# Minibinder variants against an Ixodes MATH domain protein

The target was a TRAF1-6 MATH domain-containing protein from Ixodes.

Target sequence: MEFYESPAWNAHDYVVSMYVKILRKENQQLCVGCYMCLHPGSKDSDLEWPFSKVYKLGIVHPRDRSKLLSCEIDASKHKEDMFLRKPKERKHWGVGTPLLCTAEKIDAGGFADGDMLHFFLKVYP

Starting binder sequence: MKFKFFKENGKEYAVFYDSKTGLIILLIIENGSYAWMIIYRKRVKNLEKELKKLKKKFKFKKFYYYDLKLGKIFKLK

Backbone model:
Amino acid sequence: MEFYESPAWNAHDYVVSMYVKILRKENQQLCVGCYMCLHPGSKDSDLEWPFSKVYKLGIVHPRDRSKLLSCEIDASKHKEDMFLRKPKERKHWGVGTPLLCTAEKIDAGGFADGDMLHFFLKVYP
Amino acid sequence: MKFKFFKENGKEYAVFYDSKTGLIILLIIENGSYAWMIIYRKRVKNLEKELKKLKKKFKFKKFYYYDLKLGKIFKLK
């Protein structure tokens, strides 16, 4: 099982990072999970909590940016999720999907760029 | 560990290499609300060769990366 975590950056004054999990299932199928993580930020007292923006996570085709394996999440529909609340001292675990896609779907769709995968996170205003 | 984004051509980037696993992650930030994370699925056999490919692919004039094991920043020629 492999985990990849980005540095944090500012998205609409929230401090966020991206987290990718690659899991081998019992049938040896590889599955990709993709999440947004909220971090403590200097402007948090001026922001709306729980986090309620829409965001999109996924994999972009390396040769056609209009082709995506993605999941769109409306955080306002998940206000009970503790990881969308204002972080206290450290970043939260991510909110996203444990099953964005399978490795089979990635390969069959041509989403692999050699040994690379192109992940993205878009946070809407 | 605190990371510093490098700026070039209106984009911010950070590149990570973990010599224990041989994996590279490239993160590129565009306009704050949109981020790209390039993840290698397999151990990199020749780090310098792969970093040069990334530098060329994304047209960076200067290219820096973090070695996670050494805790140091390196500049690719």
């Amino acid at each position: 099982m492999e985990f990849y975590e980005s540095p944090a950056w500012n998205a609409h004054d929230y401090v966020v990072s991206m987290y990718v999990k690659i899991l081998r299932k019992e049938n040896q199928q590889l599955c990709v999970g993709c999440y947004m993580c909220l971090h403590p930020g200097s402007k948090d007292s001026d922001l709306e909590w729980p986090f309620s923006k829409v965001y999109k996570l996924g994999i972009v085709h390396p040769r056609d940016r209009s082709k995506l394996l993605s999941c769109e999440i409306d955080a306002s529909k998940h206000k009970e999720d503790m990881f969308l609340r204002k972080p206290k001292e450290r970043k939260h675990w991510g909110v996203g999907t444990p099953l964005l896609c399978t490795a089979e779907k990635i390969d069959a769709g041509g989403f692999a760029d050699g040994d690379m995968l192109h992940f993205f996170l878009k946070v809407y205003p | 560990m605190k990371f510093k984004f490098f700026k070039e051509n209106g984009k911010e980037y950070a590149v990570f290499y973990d010599s224990k696993t041989g994996l590279i992650i490239l993160l590129i930030i565009e306009n704050g609300s949109y981020a790209w994370m390039i993840i290698y699925r397999k151990r990199v056999k020749n780090l310098e060769k792969e970093l040069k490919k990334l530098k060329k692919k994304f047209k960076f004039k200067k290219f820096y990366y973090y070695d996670l094991k050494l805790g140091k920043i390196f500049k690719l020629k």

However plausible they seem, all structures and binding effects here were computed rather than measured.

## 1. Positions 29 and 32

This variant changed binder isoleucine 29 to phenylalanine and glycine 32 to tyrosine. Predicted binding was greatly diminished. In the starting design, Ile29 rested against target Trp9 and the Gly32 backbone hydrogen-bonded to it. Two added rings may have crowded that spot, but the variant could not be placed reliably.

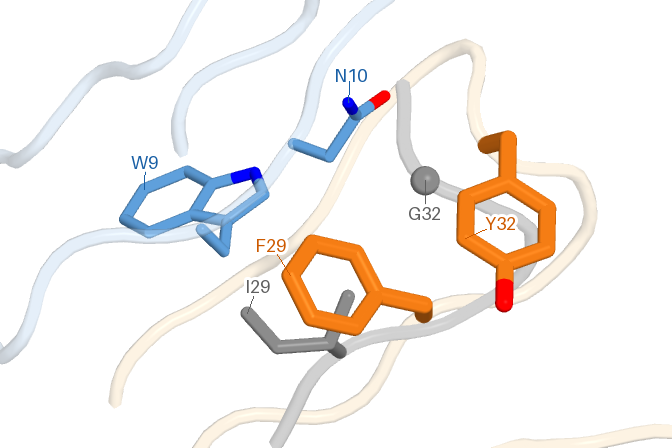
Glycine 32 to tyrosine and isoleucine 29 to phenylalanine, with old side chains gray, new ones orange, and target Trp9 and Asn10 blue. Here and below, any dashes link polar atoms that lie close in one sampled model; the text goes by what most predictions agree on, which may be fewer bonds.

## 2. Positions 38, 41 and 57

Changing isoleucine 38 to leucine, arginine 41 to serine and lysine 57 to arginine in the binder was expected to leave affinity about intact. Leu38 still touched target Met116 and His118, and Arg57 preserved the salt bridge to target Asp113. Ser41 lost target Asp107 and Leu117 but added a hydrogen bond to the backbone of target Asp115, possibly in compensation. The starting design remained the running best.

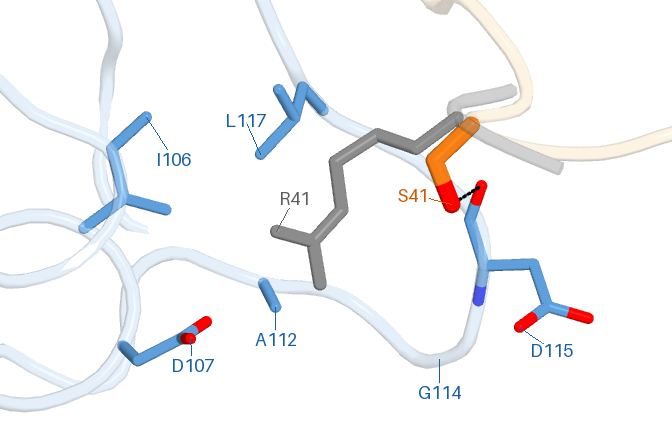
Arginine 41 to serine, near target Asp107, Asp115 and Leu117.

## 3. Positions 39, 42 and 54

The binder replacements isoleucine 39 to valine, lysine 42 to tryptophan and leucine 54 to tyrosine compromised predicted affinity. Ile39 had sat against target Tyr4, Val20 and Phe119, Lys42 had touched target Asp115, and Leu54 had grazed target Met116. Without a dependable model of the new complex, the cause stayed unclear.

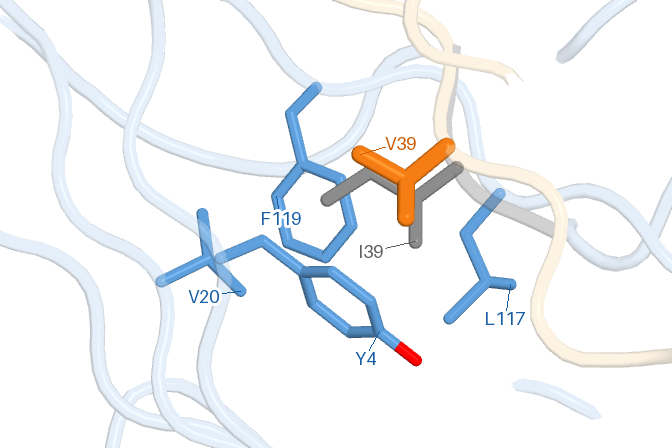
Isoleucine 39 to valine, near target Tyr4, Val20 and Phe119.

## 4. Positions 32, 35 and 39

Changing glycine 32 to proline, alanine 35 to proline and isoleucine 39 to lysine yielded a binder predicted to grip far less firmly than the running best. No trustworthy bound arrangement emerged. Proline lacks an amide hydrogen and could have disrupted the backbone pairing of binder Ala35 with target Leu121, while lysine would have brought charge into a hydrophobic patch.

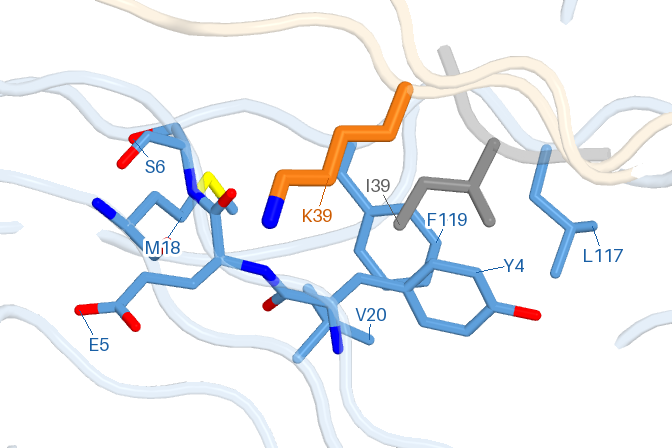
Isoleucine 39 to lysine, laid onto the earlier design's pose near target Tyr4, Val20 and Phe119.

## 5. Positions 29, 35 and 38

The computed effect of changing binder isoleucine 29 to lysine, alanine 35 to glycine and isoleucine 38 to leucine was to reduce binding sharply. The new contacts were uncertain. Since variant 2 had tolerated Leu38, suspicion fell on the loss of Ile29 and Ala35, which had both offered nonpolar surface to target Trp9.

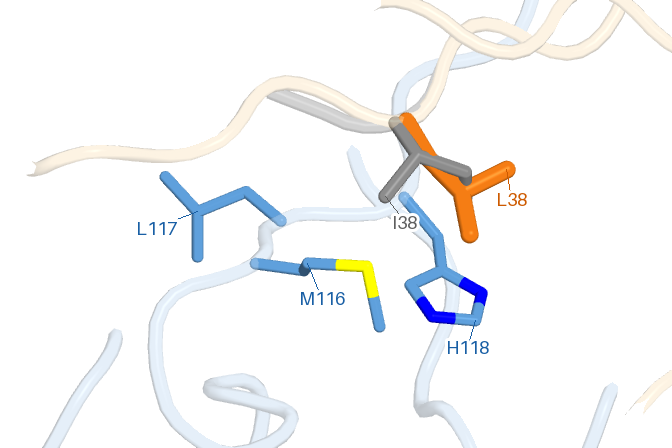
Isoleucine 38 to leucine, beside target Met116 and His118.

## 6. Positions 33 and 39

Given serine 33 to glycine and isoleucine 39 to valine in the binder, the variant was expected to surpass the running best in binding. Gly33 gave up contact with target His12 but stayed backbone-paired with target Val123. Val39 no longer reached target Val20, yet kept target Tyr4, Phe119 and the backbone bond to Leu117. Nearby, the binder's Gly32 backbone gained a hydrogen bond to target His12, and binder Met37 gained packing against Phe119. The smaller residues may have let the strand settle, though neither was isolated. Both were carried forward.

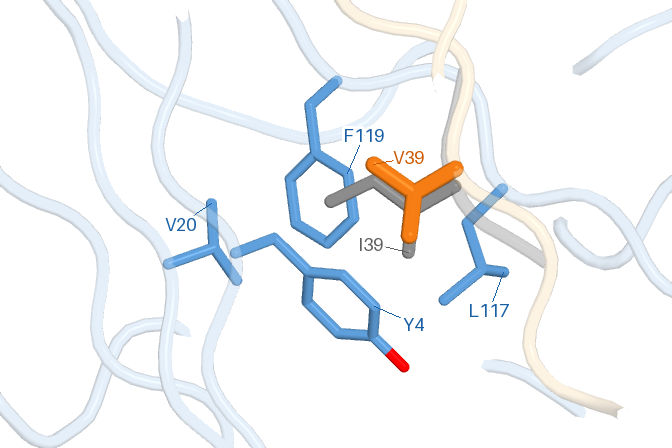
Isoleucine 39 to valine, among target Tyr4, Val20, Leu117 and Phe119.

## 7. Position 38

Here the replacement was binder isoleucine 38 to glutamine. Predicted binding was much diminished, and the binder found no reliable placement. Isoleucine, like leucine earlier, had lain against target Met116 and His118, suggesting that this surface suited a hydrocarbon better than a polar amide.

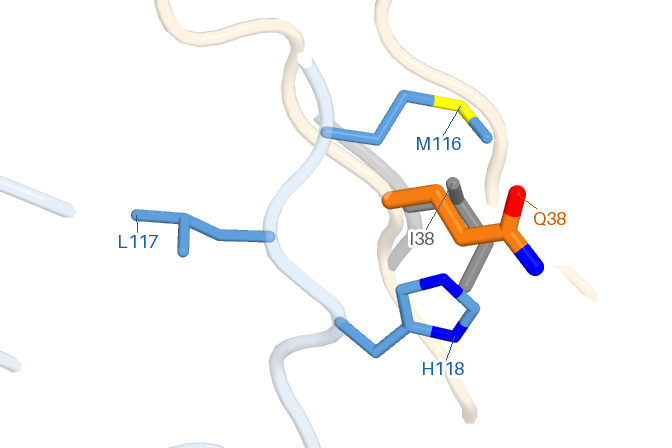
Isoleucine 38 to glutamine, beside target Met116 and His118.

## 8. Position 41

Arginine 41 to tyrosine in the binder was expected to lower affinity. Tyr41 kept the backbone pairing with target Asp115 and added contacts with target Met116 and Arg24, but lost the salt bridge to target Asp107. The additions apparently did not repay that loss, although variant 2 had managed without the bridge.

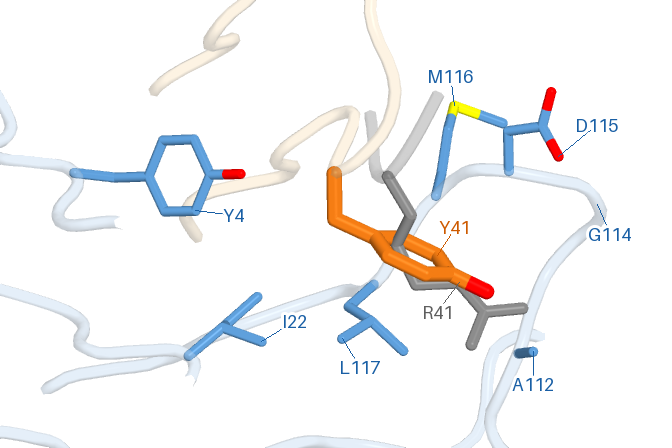
Arginine 41 to tyrosine, near target Asp115, Met116 and Leu117.

## 9. Position 35

The binder replacement alanine 35 to arginine severely compromised predicted affinity. Alanine had tucked its methyl group against target Trp9 while pairing with the backbone of target Leu121. A long, charged side chain probably did not fit there, though no credible complex was available to confirm it.

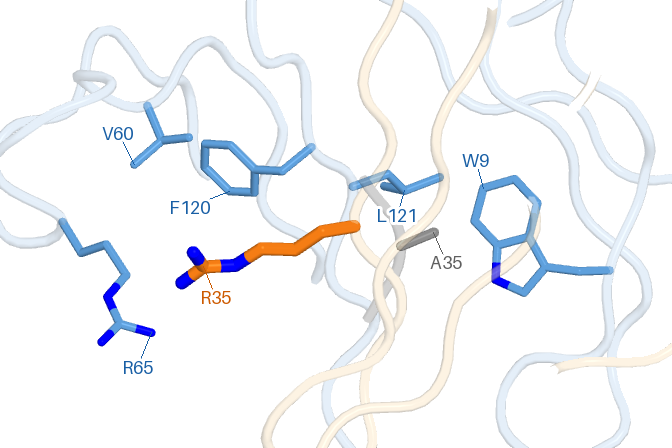
Alanine 35 to arginine, near target Trp9, Phe120 and Leu121.

## 10. Positions 40, 41 and 57

Changing tyrosine 40 to histidine, arginine 41 to aspartate and lysine 57 to asparagine yielded a binder predicted to hold on far less firmly. Its position on the target was unresolved. Binder Tyr40 had covered target Met116, while Arg41 and Lys57 had bridged to target Asp107 and Asp113. Removing both positive charges and adding a negative one plausibly mismatched this acidic region.

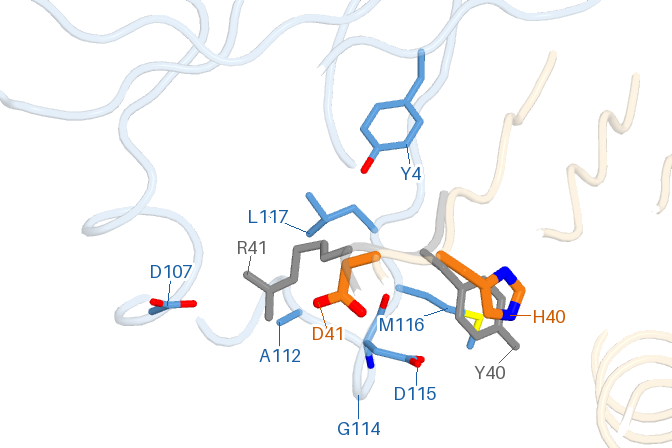
Arginine 41 to aspartate and tyrosine 40 to histidine, near target Asp107, Asp115 and Met116.

## 11. Position 39

What binder valine 39 to proline did to modelled binding was reduce it greatly. Val39 had touched target Tyr4 and Phe119 and paired with the backbone of target Leu117. The variant had no well-defined binding mode, probably because proline interrupted that strand pairing.

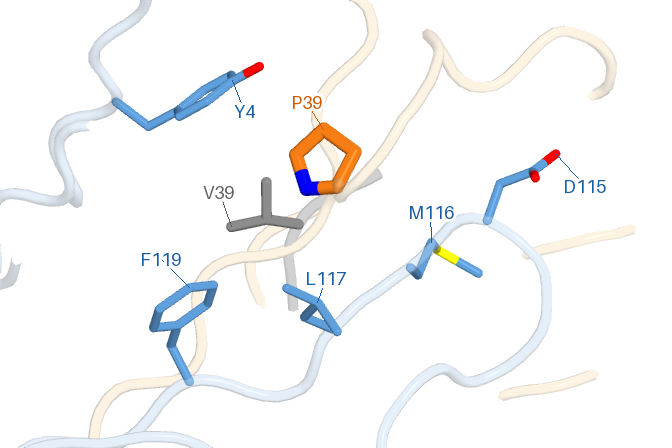
Valine 39 to proline, near target Tyr4, Leu117 and Phe119.

## 12. Position 37

Given binder methionine 37 to tyrosine, the variant was expected to roughly equal the running best in binding. Tyr37 retained target Ser6, Met18 and Phe119, traded Val20 for Phe120, and hydrogen-bonded to Ser6 and Trp9. Binder Gly32, however, lost its bond to target His12. Gains and losses seemed to cancel, and methionine stayed.

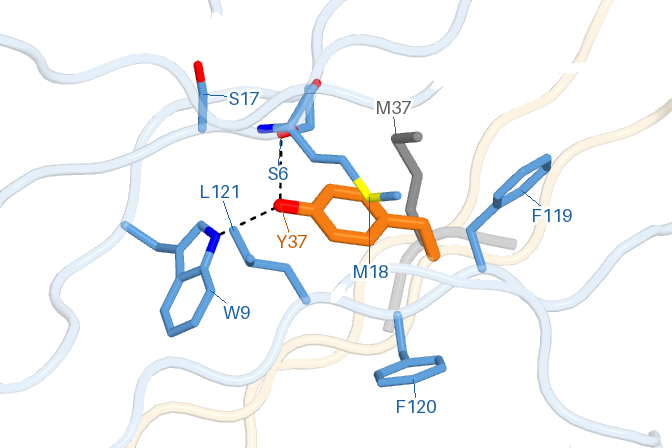
Methionine 37 to tyrosine, among target Ser6, Trp9, Met18 and Phe119.

## 13. Positions 5, 41 and 58

This variant changed binder phenylalanine 5 to lysine, arginine 41 to lysine and phenylalanine 58 to alanine. Predicted binding was diminished. Lys5 lost the ring's contacts with target Pro7 and Trp9, and Lys41 made no salt bridge to target Asp107. Position 58 had no lasting target contact before or after, so any effect there was presumably indirect.

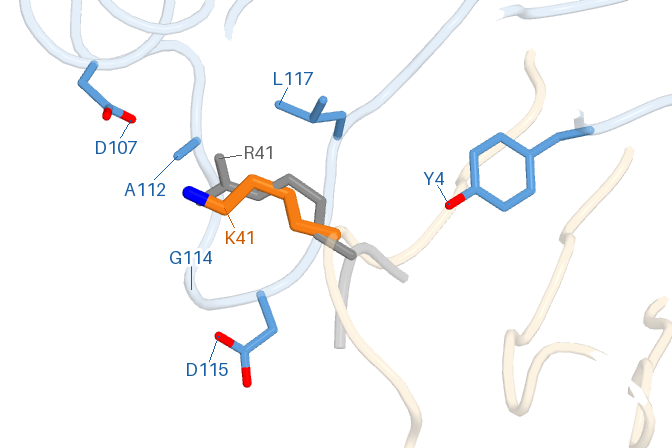
Arginine 41 to lysine, near target Asp107, Asp115 and Leu117.

## 14. Position 36

Tryptophan 36 to serine in the binder was expected to raise affinity greatly. Trp36 had leaned on target Val60 and Arg65, whereas Ser36 touched and hydrogen-bonded to target His118. Binder Leu54 also gained contact with target Met116, while binder Ile25 lost target Tyr4. The new hydrogen bond, relief from bulk, or both may have seated the strand better. This variant became the running best.

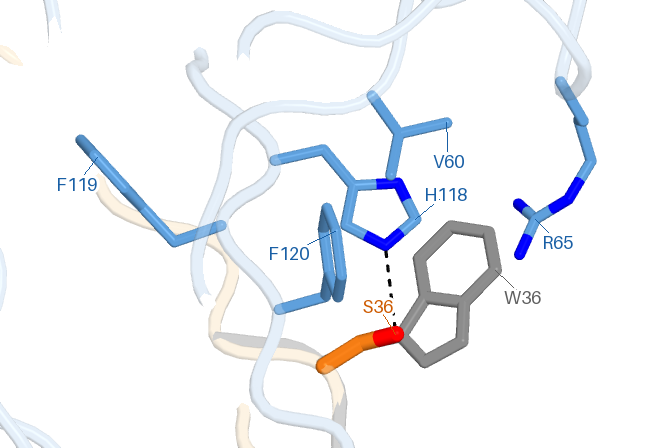
Tryptophan 36 to serine, near target Val60, Arg65 and His118.

## 15. Positions 16, 40 and 50

The binder replacements phenylalanine 16 to leucine, tyrosine 40 to phenylalanine and glutamate 50 to aspartate boosted predicted affinity. Leu16 still met target Pro7. Phe40 kept target Met116 and added Asp115, but lost a backbone hydrogen bond to target Tyr4. Position 50 made no persistent target contact in either form. Elsewhere, binder Ile25 regained target Tyr4 and binder Lys57 settled against target Met116. This extra packing may have helped, but no single replacement could be credited. All three were carried forward.

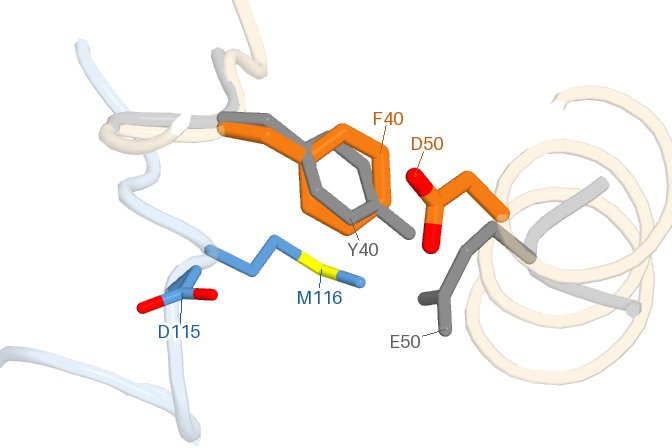
Tyrosine 40 to phenylalanine and glutamate 50 to aspartate, with target Asp115 and Met116.

## 16. Position 41

Arginine 41 to lysine alone yielded a binder predicted to grip less firmly than the running best. Arg41 had bridged to target Asp107, hydrogen-bonded to the backbones of target Gly114 and Asp115, and rested on target Leu117. Lys41 only brushed target Glu2 and Asp115. Positive charge alone apparently could not substitute for arginine's reach and hydrogen bonding.

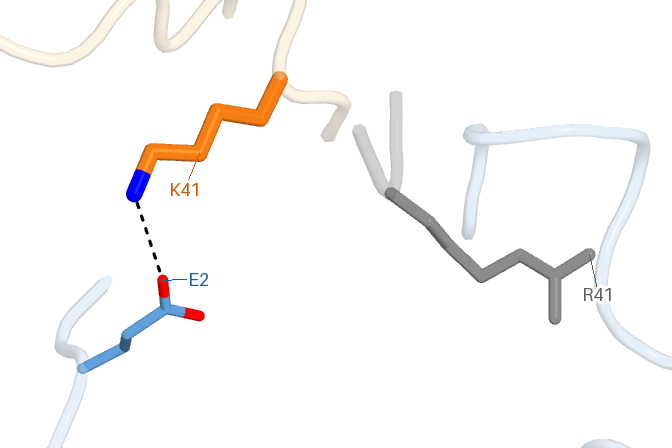
Arginine 41 to lysine, with the old binder laid onto the new pose near target Glu2.

## The final design

Variant 15 was the overall best and was predicted to bind far better than the starting design. It carried Leu16, Gly33, Ser36, Val39, Phe40 and Asp50.

Final binder sequence: MKFKFFKENGKEYAVLYDSKTGLIILLIIENGGYASMIVFRKRVKNLEKDLKKLKKKFKFKKFYYYDLKLGKIFKLK

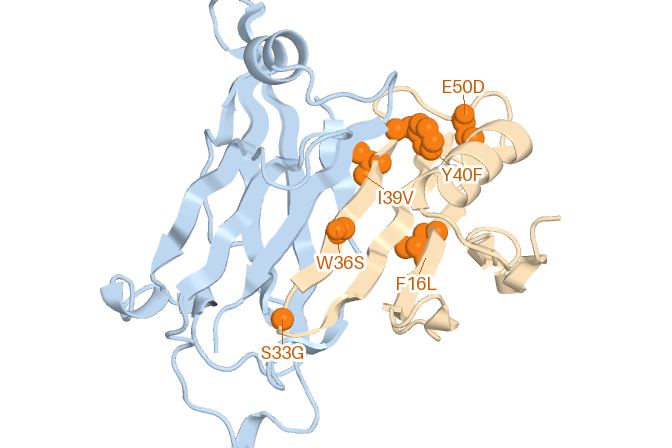
The whole final complex, with the target pale blue, the binder pale orange, and side chains that differ from the start as orange spheres.

## What the target wanted from a binder

The predictions favored backbone pairing of binder positions 33, 35, 37, 39 and 41 with target Val123, Leu121, Phe119, Leu117 and Asp115, respectively. Along that stretch of the binder, they favored small alanine at 35, methionine or tyrosine at 37, aliphatic side chains at 38 and 39, and an aromatic ring at 40. The clearest single gain came from small, polar serine at 36, facing target His118.

Around the strand, the favored designs covered target Tyr4, Pro7 and Trp9 with nonpolar residues, including binder Leu16, Ile25 and Ile29. They met target Asp107 with Arg41 and target Asp113 with a positive residue at 57. Lysine and tyrosine fell short at 41, although serine was tolerated alongside other replacements.

The predictions disfavored arginine at binder position 35, tryptophan at 36, glutamine at 38 and proline within the paired strand. Less certainly, because those replacements came in groups, they argued against adding bulk or charge near target Trp9 and against facing the target's aspartates with negative charge.